The starting design was an antibody Fv docked against a four helix bundle protein from Bacteria candidate phyla, with both variable domains gathered around a helix end and the loop that follows it.

Target sequence: MFVFEKFPVYQLAEKLSRQIEDCVFNNPDIDFNIKNQLSRALTSITSNIAEGSGKFTGKDKKNFYIIARGSTHECVSLVKTLYNQKFINKEIYTSIYIDFETISKMLTGLIGAMMSR

Starting design: VH: EVQLQESGPSLVKPSQTLSLTCSVTGDSSSLAYWSWIRKFPGNKLEYMGYITYNGKTKYHPSLKSRISITRDTSKNQYYLQLNSVTTEDTATYYCARTTTYYWGQGTSVTVSS VL: DIVLTQSPATLSVTPGDSVSLSCRASQSVHNYLHWYQQKSHESPRLLIKYASQSASGIPSRFSGSGSGTDFTLSINSVETEDFGMYFCQQNDKTPLTFGGGTKLEIK

Predicted structure:
């Protein structure tokens, strides 16, 4: 088991990815282009957390965590679009939004920790 | 672990309504879609339709006039009704989570006089 | 409706052979193409999701490739437990559809 697999932020991103598969990717009424953008942004979160965890210096780690946080913000925008188009209900949108906000806060904390090193 | 179990009659007469129940245990997700799929003699699979976590349904167009998929979330059960059956509706009927991940064991239904 | 055409209808092989199964869609399904195995008297088992992603617990000898309209399931070194039916399925557009299947049988 790699160290990044134990990170709470990584585990939360994986949980969200499974939820979004169920409610977005498996809905054939949702346009492919928005599904594809959301899939790439989700993958970017987990991939950049994993890659940053493997870097030697705090500066290098920080750069990957910044990318992961940017991808988290992109996911929020895409999910909000789906909510506004009525493909997901308010309860689901609110739950996903809160979890992405938590991921963003955890990544901000990691970025801050790397800057003080 | 998610488990799905189909139940209902194994024999139905032509022109009657086929009614099946899918009982689900072990599922912690409220976001799943629940599907009914059937396999005809000769190994042909047909996706009959699904019900979303919101209760919205989508049906195969060829079945739209005869099919109903409903649910009772308090019992974690999903129901198929197929009206006006003919011998061509003889098949093994499956319920499945989402479209594809977990399938029930299947229940064989024969439509015969 | 999106028609999925599987070929060949039957593959007769000896254990240890490597094989490829084809699925062609009548219009693009992007990567929303999934592969299932069904043995006699069993429920279908998901092998490959989204064209190329292995499902949990699936042996590495199974792999998928393709996008758009042309898809391939590959089995390296077929084992005796691999004989049975193989189906592709798309969930890009309603109605959701299955291919006609390929039967993998012992030579």
């Amino acid at each position: 088991m790699f160290v990044f697999e134990k990170f709470p932020v990584y585990q939360l991103a994986e949980k969200l990815s499974r939820q979004i598969e169920d409610c977005v990717f498996n809905n054939p009424d949702i346009d492919f282009n928005i599904k594809n953008q959301l899939s790439r942004a989700l993958t970017s979160i987990t991939s950049n957390i994993a890659e940053g965890s493997g870097k030697f210096t705090g500066k290098d780690k920080k750069n990957f965590y910044i990318i992961a946080r940017g991808s988290t913000h992109e996911c929020v925008s895409l999910v909000k679009t789906l909510y506004n188009q009525k493909f997901i209900n308010k309860e689901i949108y609110t739950s996903i939004y809160i979890d992405f906000e938590t991921i963003s806060k955890m990544l901000t904390g990691l970025i801050g920790a790397m800057m003080s090193r | 672990e998610v488990q799905l179990q189909e139940s209902g009659p194994s024999l139905v007469k032509p022109s009657q309504t086929l009614s099946l129940t899918c009982s689900v245990t072990g599922d912690s997700s409220s976001l799943a879609y629940w599907s009914w799929i059937r396999k005809f003699p000769g190994n042909k699979l047909e996706y009959m339709g699904y019900i979303t976590y919101n209760g919205k349904t989508k049906y195969h167009p060829s079945l739209k006039s005869r099919i109903s998929i409903t649910r009772d979330t308090s019992k974690n059960q999903y129901y198929l009704q197929l009206n006006s059956v003919t011998t061509e509706d003889t098949a093994t009927y499956y319920c499945a989570r989402t479209t594809t991940y977990y399938w029930g064991q299947g229940t064989s239904v024969t439509v015969s006089s | 409706d999106i028609v999925l055409t599987q070929s060949p209808a039957t593959l007769s092989v000896t254990p240890g052979d490597s094989v490829s199964l084809s699925c062609r869609a009548s219009q693009s399904v992007h990567n929303y193409l999934h592969w299932y195995q069904q043995k006699s008297h069993e429920s279908p088992r998901l092998l490959i999701k989204y064209a190329s992603q292995s499902a949990s617990g699936i042996p590495s000898r199974f792999s998928g490739s393709g996008s758009g309209t042309d898809f391939t399931l590959s089995i390296n070194s077929v084992e005796t437990e691999d004989f049975g039916m193989y189906f592709c399925q798309q969930n890009d557009k309603t109605p959701l559809t299955f291919g006609g299947g390929t039967k993998l049988e012992i030579k």

No binding was measured here; every structure and outcome is a prediction. Residues are numbered sequentially along each chain, not by an antibody scheme. H: and L: mark the heavy and light chains, and unprefixed residues belong to the target.

The site had a polar centre, where H:Tyr33 hydrogen-bonded to Asn27, and L:Tyr50 and L:Asn91 to Asn26. Salt bridges joined H:Arg97 to Asp22, H:Lys58 to Asp29 and L:Lys49 to Glu21. On one flank H:Leu31 lay against Gln19, Cys23 and Ile92; on the other, L:His30 and L:Tyr32 covered Phe32. Each mutant was built on, and compared with, the best design so far, which I call the template.

Changing H:Tyr53 to Trp and H:Thr98 to Ser left the modelled interface about level, and neither change was kept. In CDR-H2, the indole left Cys23 for Phe87, Ile88 and Asn89, hydrogen-bonding to the Phe87 backbone. In CDR-H3, the serine traded packing on Asn26 for a hydrogen bond to Asp22. H:Asn54 lost its bond to Asn89, so gains and losses may have cancelled.

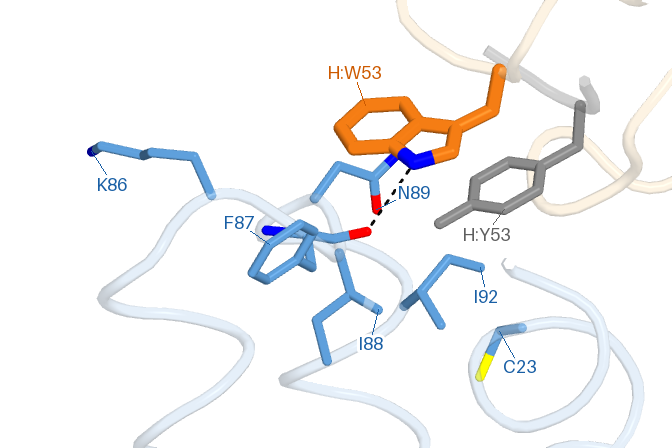
H:Tyr53 to Trp near target Cys23, Phe87, Ile88 and Asn89, with the old side chain gray, the new one orange and the target blue. These views use one predicted model apiece and draw its polar contacts as dashes; the discussion ignores those that don't recur across predictions.

With L:Tyr50 to Ser and L:Asp92 to Phe, the modelled interface deteriorated sharply. No reliable pose emerged, so only the old contacts can be read. The CDR-L2 tyrosine had bonded to Glu21 and Asn26, a reach that serine probably could not match. However, the phenylalanine also put bulk near Pro28, which the aspartate had only grazed.

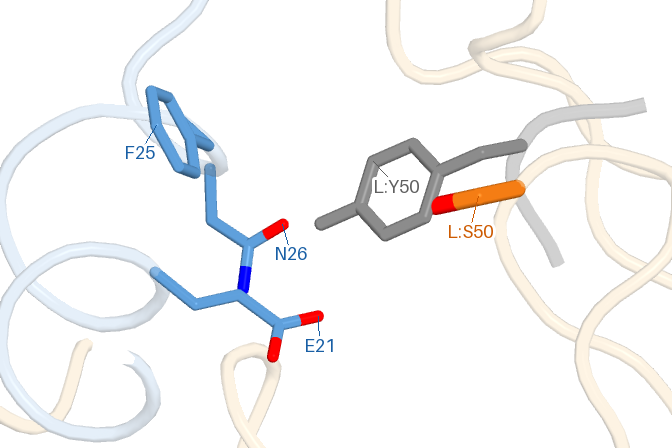
L:Tyr50 to Ser beside target Glu21, Phe25 and Asn26.

The next mutant carried L:His30 to Ile and L:Tyr32 to Trp, and the modelled interface deteriorated severely. Both CDR-L1 residues had rested on Phe32, the tyrosine also reaching Phe25 and Lys35. A branched side chain beside a larger ring may have fitted that surface poorly, but without a trustworthy pose this is conjecture.

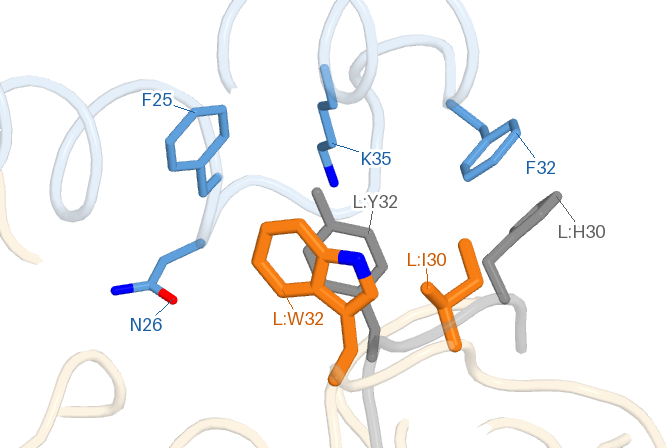
L:His30 to Ile and L:Tyr32 to Trp near target Phe25, Phe32 and Lys35.

Pairing H:Tyr53 to Trp with L:Leu96 to Trp made the modelled interface deteriorate badly. The complex could not be placed with confidence. Since H:Trp53 had been tolerated earlier, suspicion falls on CDR-L3, where the leucine had sat against Pro28, perhaps with no room for an indole.

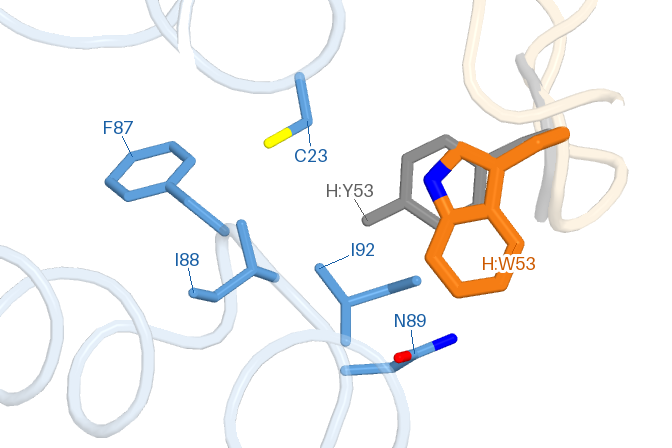
H:Tyr53 to Trp, overlaid on the template's pose, with target Cys23, Phe87, Ile88 and Ile92.

When H:Lys58 went to Arg and H:Thr100 to Val, the modelled interface improved, and this mutant became the template. Arginine kept the salt bridge to Asp29, and its broad guanidinium group may suit that carboxylate better. Position 100 had no stable target contact before or after, but neighbouring H:Thr99 gained a hydrogen bond to Asn26 as L:Asn91 lost its own. Either change could be responsible.

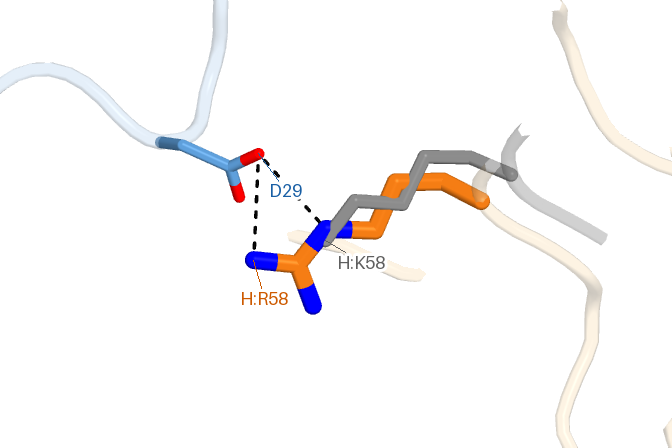
H:Lys58 to Arg beside target Asp29.

The modelled interface deteriorated with H:Tyr53 to Arg, H:Arg97 to Lys and L:Thr94 to Arg. In this template H:Tyr53 had lain on Cys23, Ile88 and Ile92 and bonded to the Phe87 backbone; arginine merely brushed Asn89. The shorter H:Lys97 lost the salt bridge to Asp22, and H:Thr99 released Asn26. L:Arg94 did gain a salt bridge to Asp29, apparently too little to compensate.

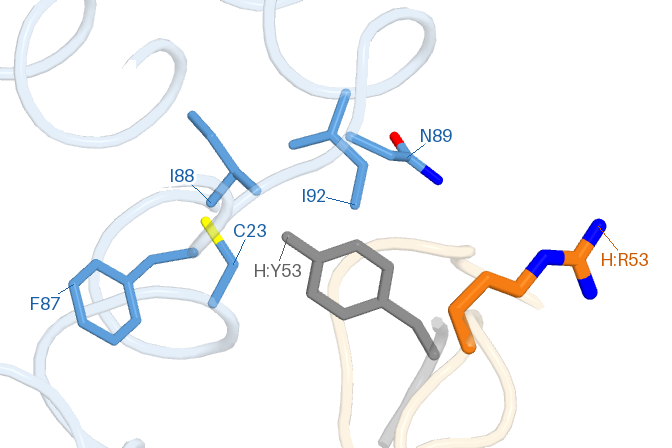
H:Tyr53 to Arg among target Cys23, Phe87, Ile88, Asn89 and Ile92.

A mutant combining H:Tyr33 to Pro with H:Tyr50 to Phe also saw the modelled interface deteriorate. Proline, in CDR-H1, touched Asn26 but gave up the tyrosine's packing and hydrogen bond with Asn27. Phenylalanine stayed on Pro28 just as H:Tyr50 had, which makes position 33 the likelier cause.

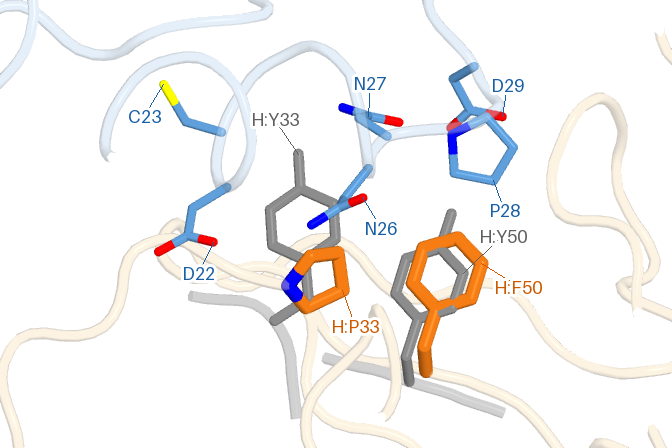
H:Tyr33 to Pro and H:Tyr50 to Phe near target Asn26, Asn27 and Pro28.

With L:Tyr32 to Leu, L:Asp92 to Asn and L:Thr94 to Arg, the modelled interface improved, and all three were carried forward. Leucine kept Phe32 while giving up Phe25 and Lys35. Arginine stayed on Pro28 and added a salt bridge to Asp29, and L:Asn91 bonded to the Asn26 backbone. L:Asn92 still only skimmed Pro28, but it removed a negative charge. Better charge matching with this acidic site is a plausible explanation, though no single change was isolated.

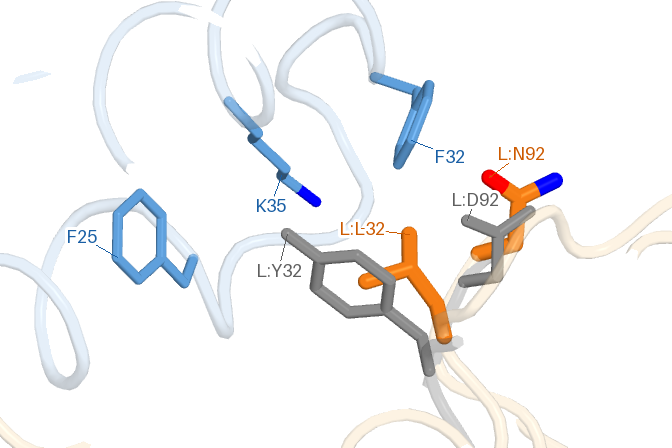
L:Tyr32 to Leu and L:Asp92 to Asn, with target Phe25, Phe32 and Lys35.

Changing H:Tyr33 to Thr, H:Asn54 to Ser and L:Asn31 to Val caused the modelled interface to deteriorate steeply. Threonine made no lasting contact where tyrosine had held Asn27, and the L:Asn91 bond to Asn26 disappeared. The other two positions had been only marginally engaged, with Asn89 and Phe32 respectively, so I would again suspect the missing tyrosine.

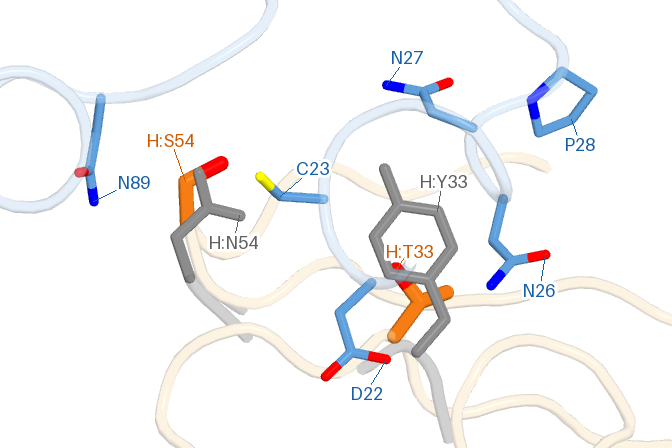
H:Tyr33 to Thr and H:Asn54 to Ser, with target Asn26, Asn27, Pro28 and Asn89.

H:Leu31 to Trp with H:Thr98 to Asn made no clear difference to the modelled interface, and the template stood. Tryptophan covered the same Gln19, Cys23 and Ile92 as leucine, and asparagine lay on Asn26 as threonine had. The extra bulk found no new partners.

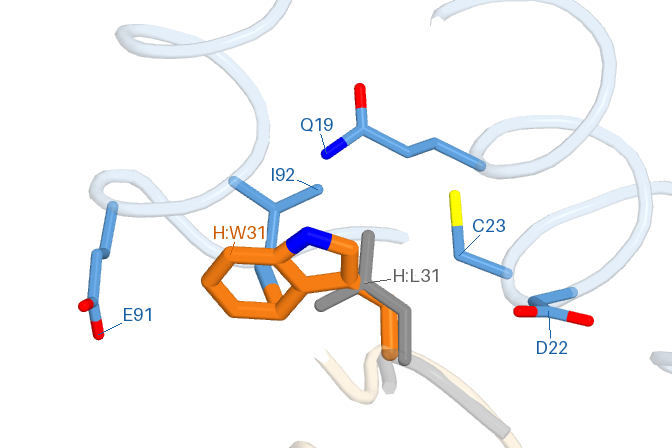
H:Leu31 to Trp against target Gln19, Cys23 and Ile92.

After H:Tyr33 to Val, L:His30 to Leu and L:Asn92 to Tyr, the modelled interface deteriorated drastically. There was no dependable pose to inspect. Valine could not have supplied the tyrosine's hydrogen bond to Asn27, but the mutant also removed the histidine from Phe32 and added a ring near Pro28, so the blame cannot be assigned.

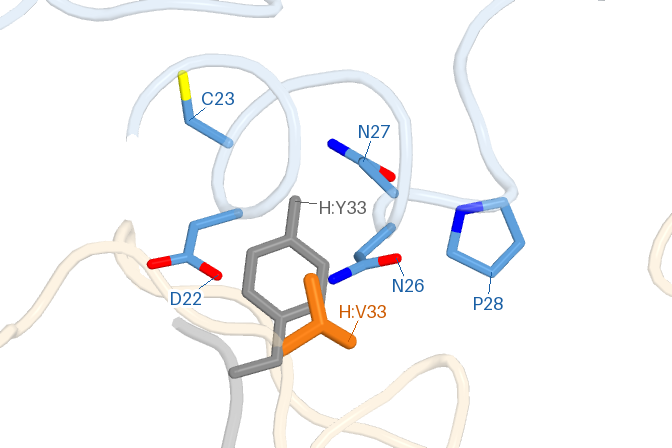
H:Tyr33 to Val near target Asn26, Asn27 and Pro28.

For H:Ala32 to Trp with H:Tyr53 to Arg, the modelled interface deteriorated heavily. The new contacts looked attractive: where alanine had hardly reached Asp22, tryptophan spread over Cys23, Ile88, Asn89 and Ile92, while arginine kept the tyrosine's contact with Ile92 and paired with Glu91. But H:Leu31 was displaced from Gln19, Cys23 and Ile92 toward Asp22. The indole seems to have claimed an already occupied patch at the cost of rearranging CDR-H1.

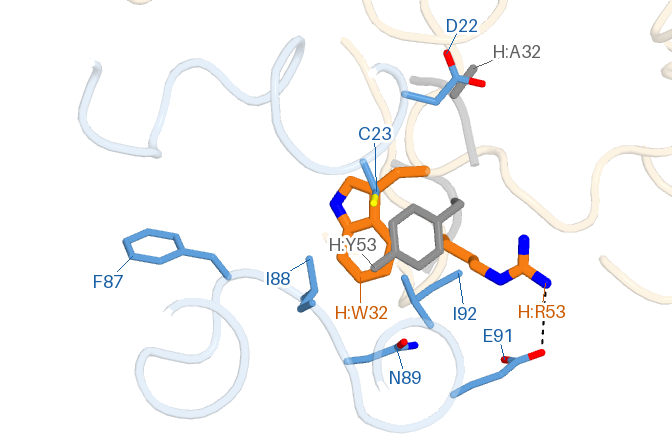
H:Ala32 to Trp and H:Tyr53 to Arg, with target Cys23, Ile88, Asn89, Glu91 and Ile92.

The modelled interface deteriorated when H:Arg97 went to Lys and H:Thr98 to Ala. Lysine retained the Asp22 salt bridge this time, and alanine largely withdrew from Asn26. These modest shifts do not clearly explain the result, though both mutants carrying H:Lys97 fell behind, hinting that arginine's geometry matters as well as its charge.

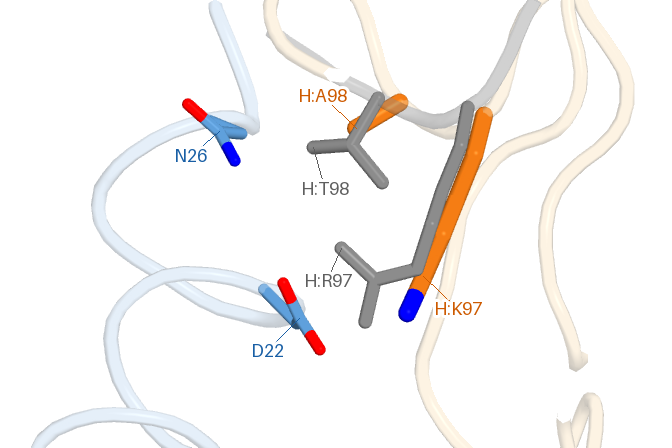
H:Arg97 to Lys and H:Thr98 to Ala beside target Asp22 and Asn26.

Introducing H:Tyr53 to Phe, H:Asn54 to Phe and L:His30 to Met made the modelled interface deteriorate greatly. The originals had met Ile92, Asn89 (only faintly) and Phe32, respectively, and the mutant gave no credible pose. The same had happened with each earlier replacement of L:His30, although always alongside other changes.

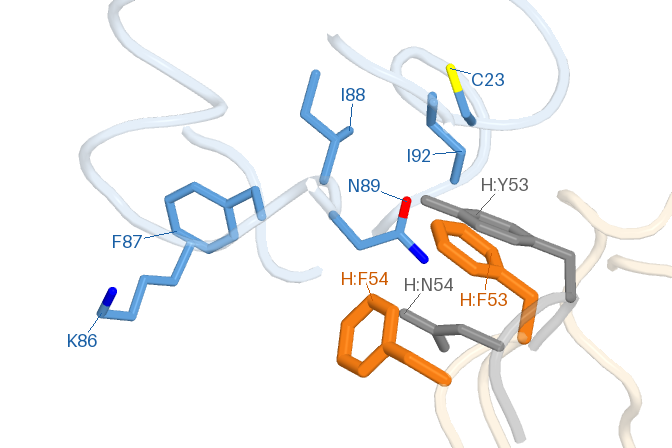
H:Tyr53 to Phe and H:Asn54 to Phe near target Phe87, Ile88, Asn89 and Ile92.

With H:Thr98 to Gly and H:Tyr101 to Gly, the modelled interface improved, and both changes were kept. Position 98 now scarcely touched Asn26, and position 101 lost what had become a faint contact with Glu21. The gains came elsewhere: the H:Thr99 backbone bonded to Asn26, H:Tyr33 settled against that same residue, and H:Tyr53 bonded to the Asn89 backbone. These apparently outweighed the loss of L:Tyr50 packing on Glu21 and of the L:Asn91 bond. Glycine's freedom may have let CDR-H3 fit more closely around Asn26.

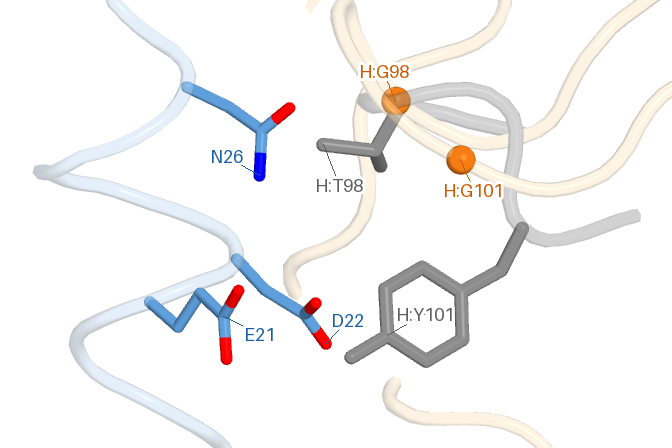
H:Thr98 to Gly and H:Tyr101 to Gly, with target Glu21, Asp22 and Asn26.

That mutant was the best overall, with a confidently modelled interface far better than the starting one. It carried H:Arg58, H:Gly98, H:Val100, H:Gly101, L:Leu32, L:Asn92 and L:Arg94.

Final design: VH: EVQLQESGPSLVKPSQTLSLTCSVTGDSSSLAYWSWIRKFPGNKLEYMGYITYNGKTRYHPSLKSRISITRDTSKNQYYLQLNSVTTEDTATYYCARGTVGYWGQGTSVTVSS VL: DIVLTQSPATLSVTPGDSVSLSCRASQSVHNLLHWYQQKSHESPRLLIKYASQSASGIPSRFSGSGSGTDFTLSINSVETEDFGMYFCQQNNKRPLTFGGGTKLEIK

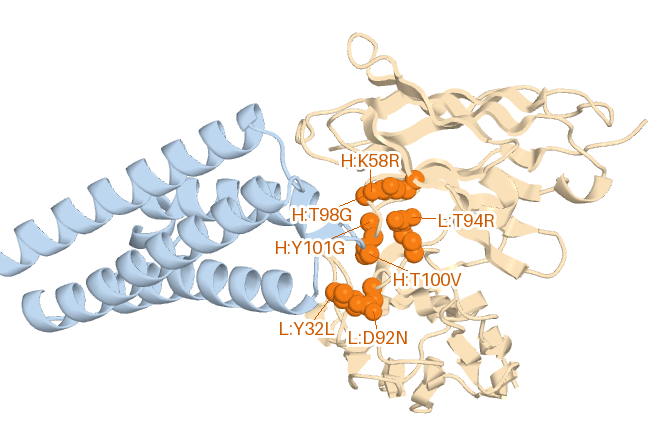
The whole final complex, with the target pale blue, the binder pale orange and side chains that differ from the start as orange spheres.

For this target, the predictions favor positive charges facing the acidic residues: H:Arg97 at Asp22, H:Arg58 and L:Arg94 at Asp29, and L:Lys49 at Glu21. At the centre they favor a tyrosine at H:33 to cover and hydrogen-bond Asn27, and a glycine-containing CDR-H3 that offers Asn26 the H:Thr99 side chain and the backbone of positions 99 and 100. Moderately sized side chains suit the nonpolar surfaces: H:Leu31 and H:Tyr53 on Cys23 and Ile92, H:Tyr50 and L:Leu96 on Pro28, and L:His30 with L:Leu32 on Phe32.

The predictions argue against replacing H:Tyr33 or L:His30, shrinking L:Tyr50, and using lysine at H:97 or arginine at H:53. Large aromatics at H:32, H:54, L:32, L:92 or L:96 appeared only in much poorer mutants, while tryptophan at H:31 or H:53 brought no evident gain. Because changes always came in groups, each of these preferences remains an inference.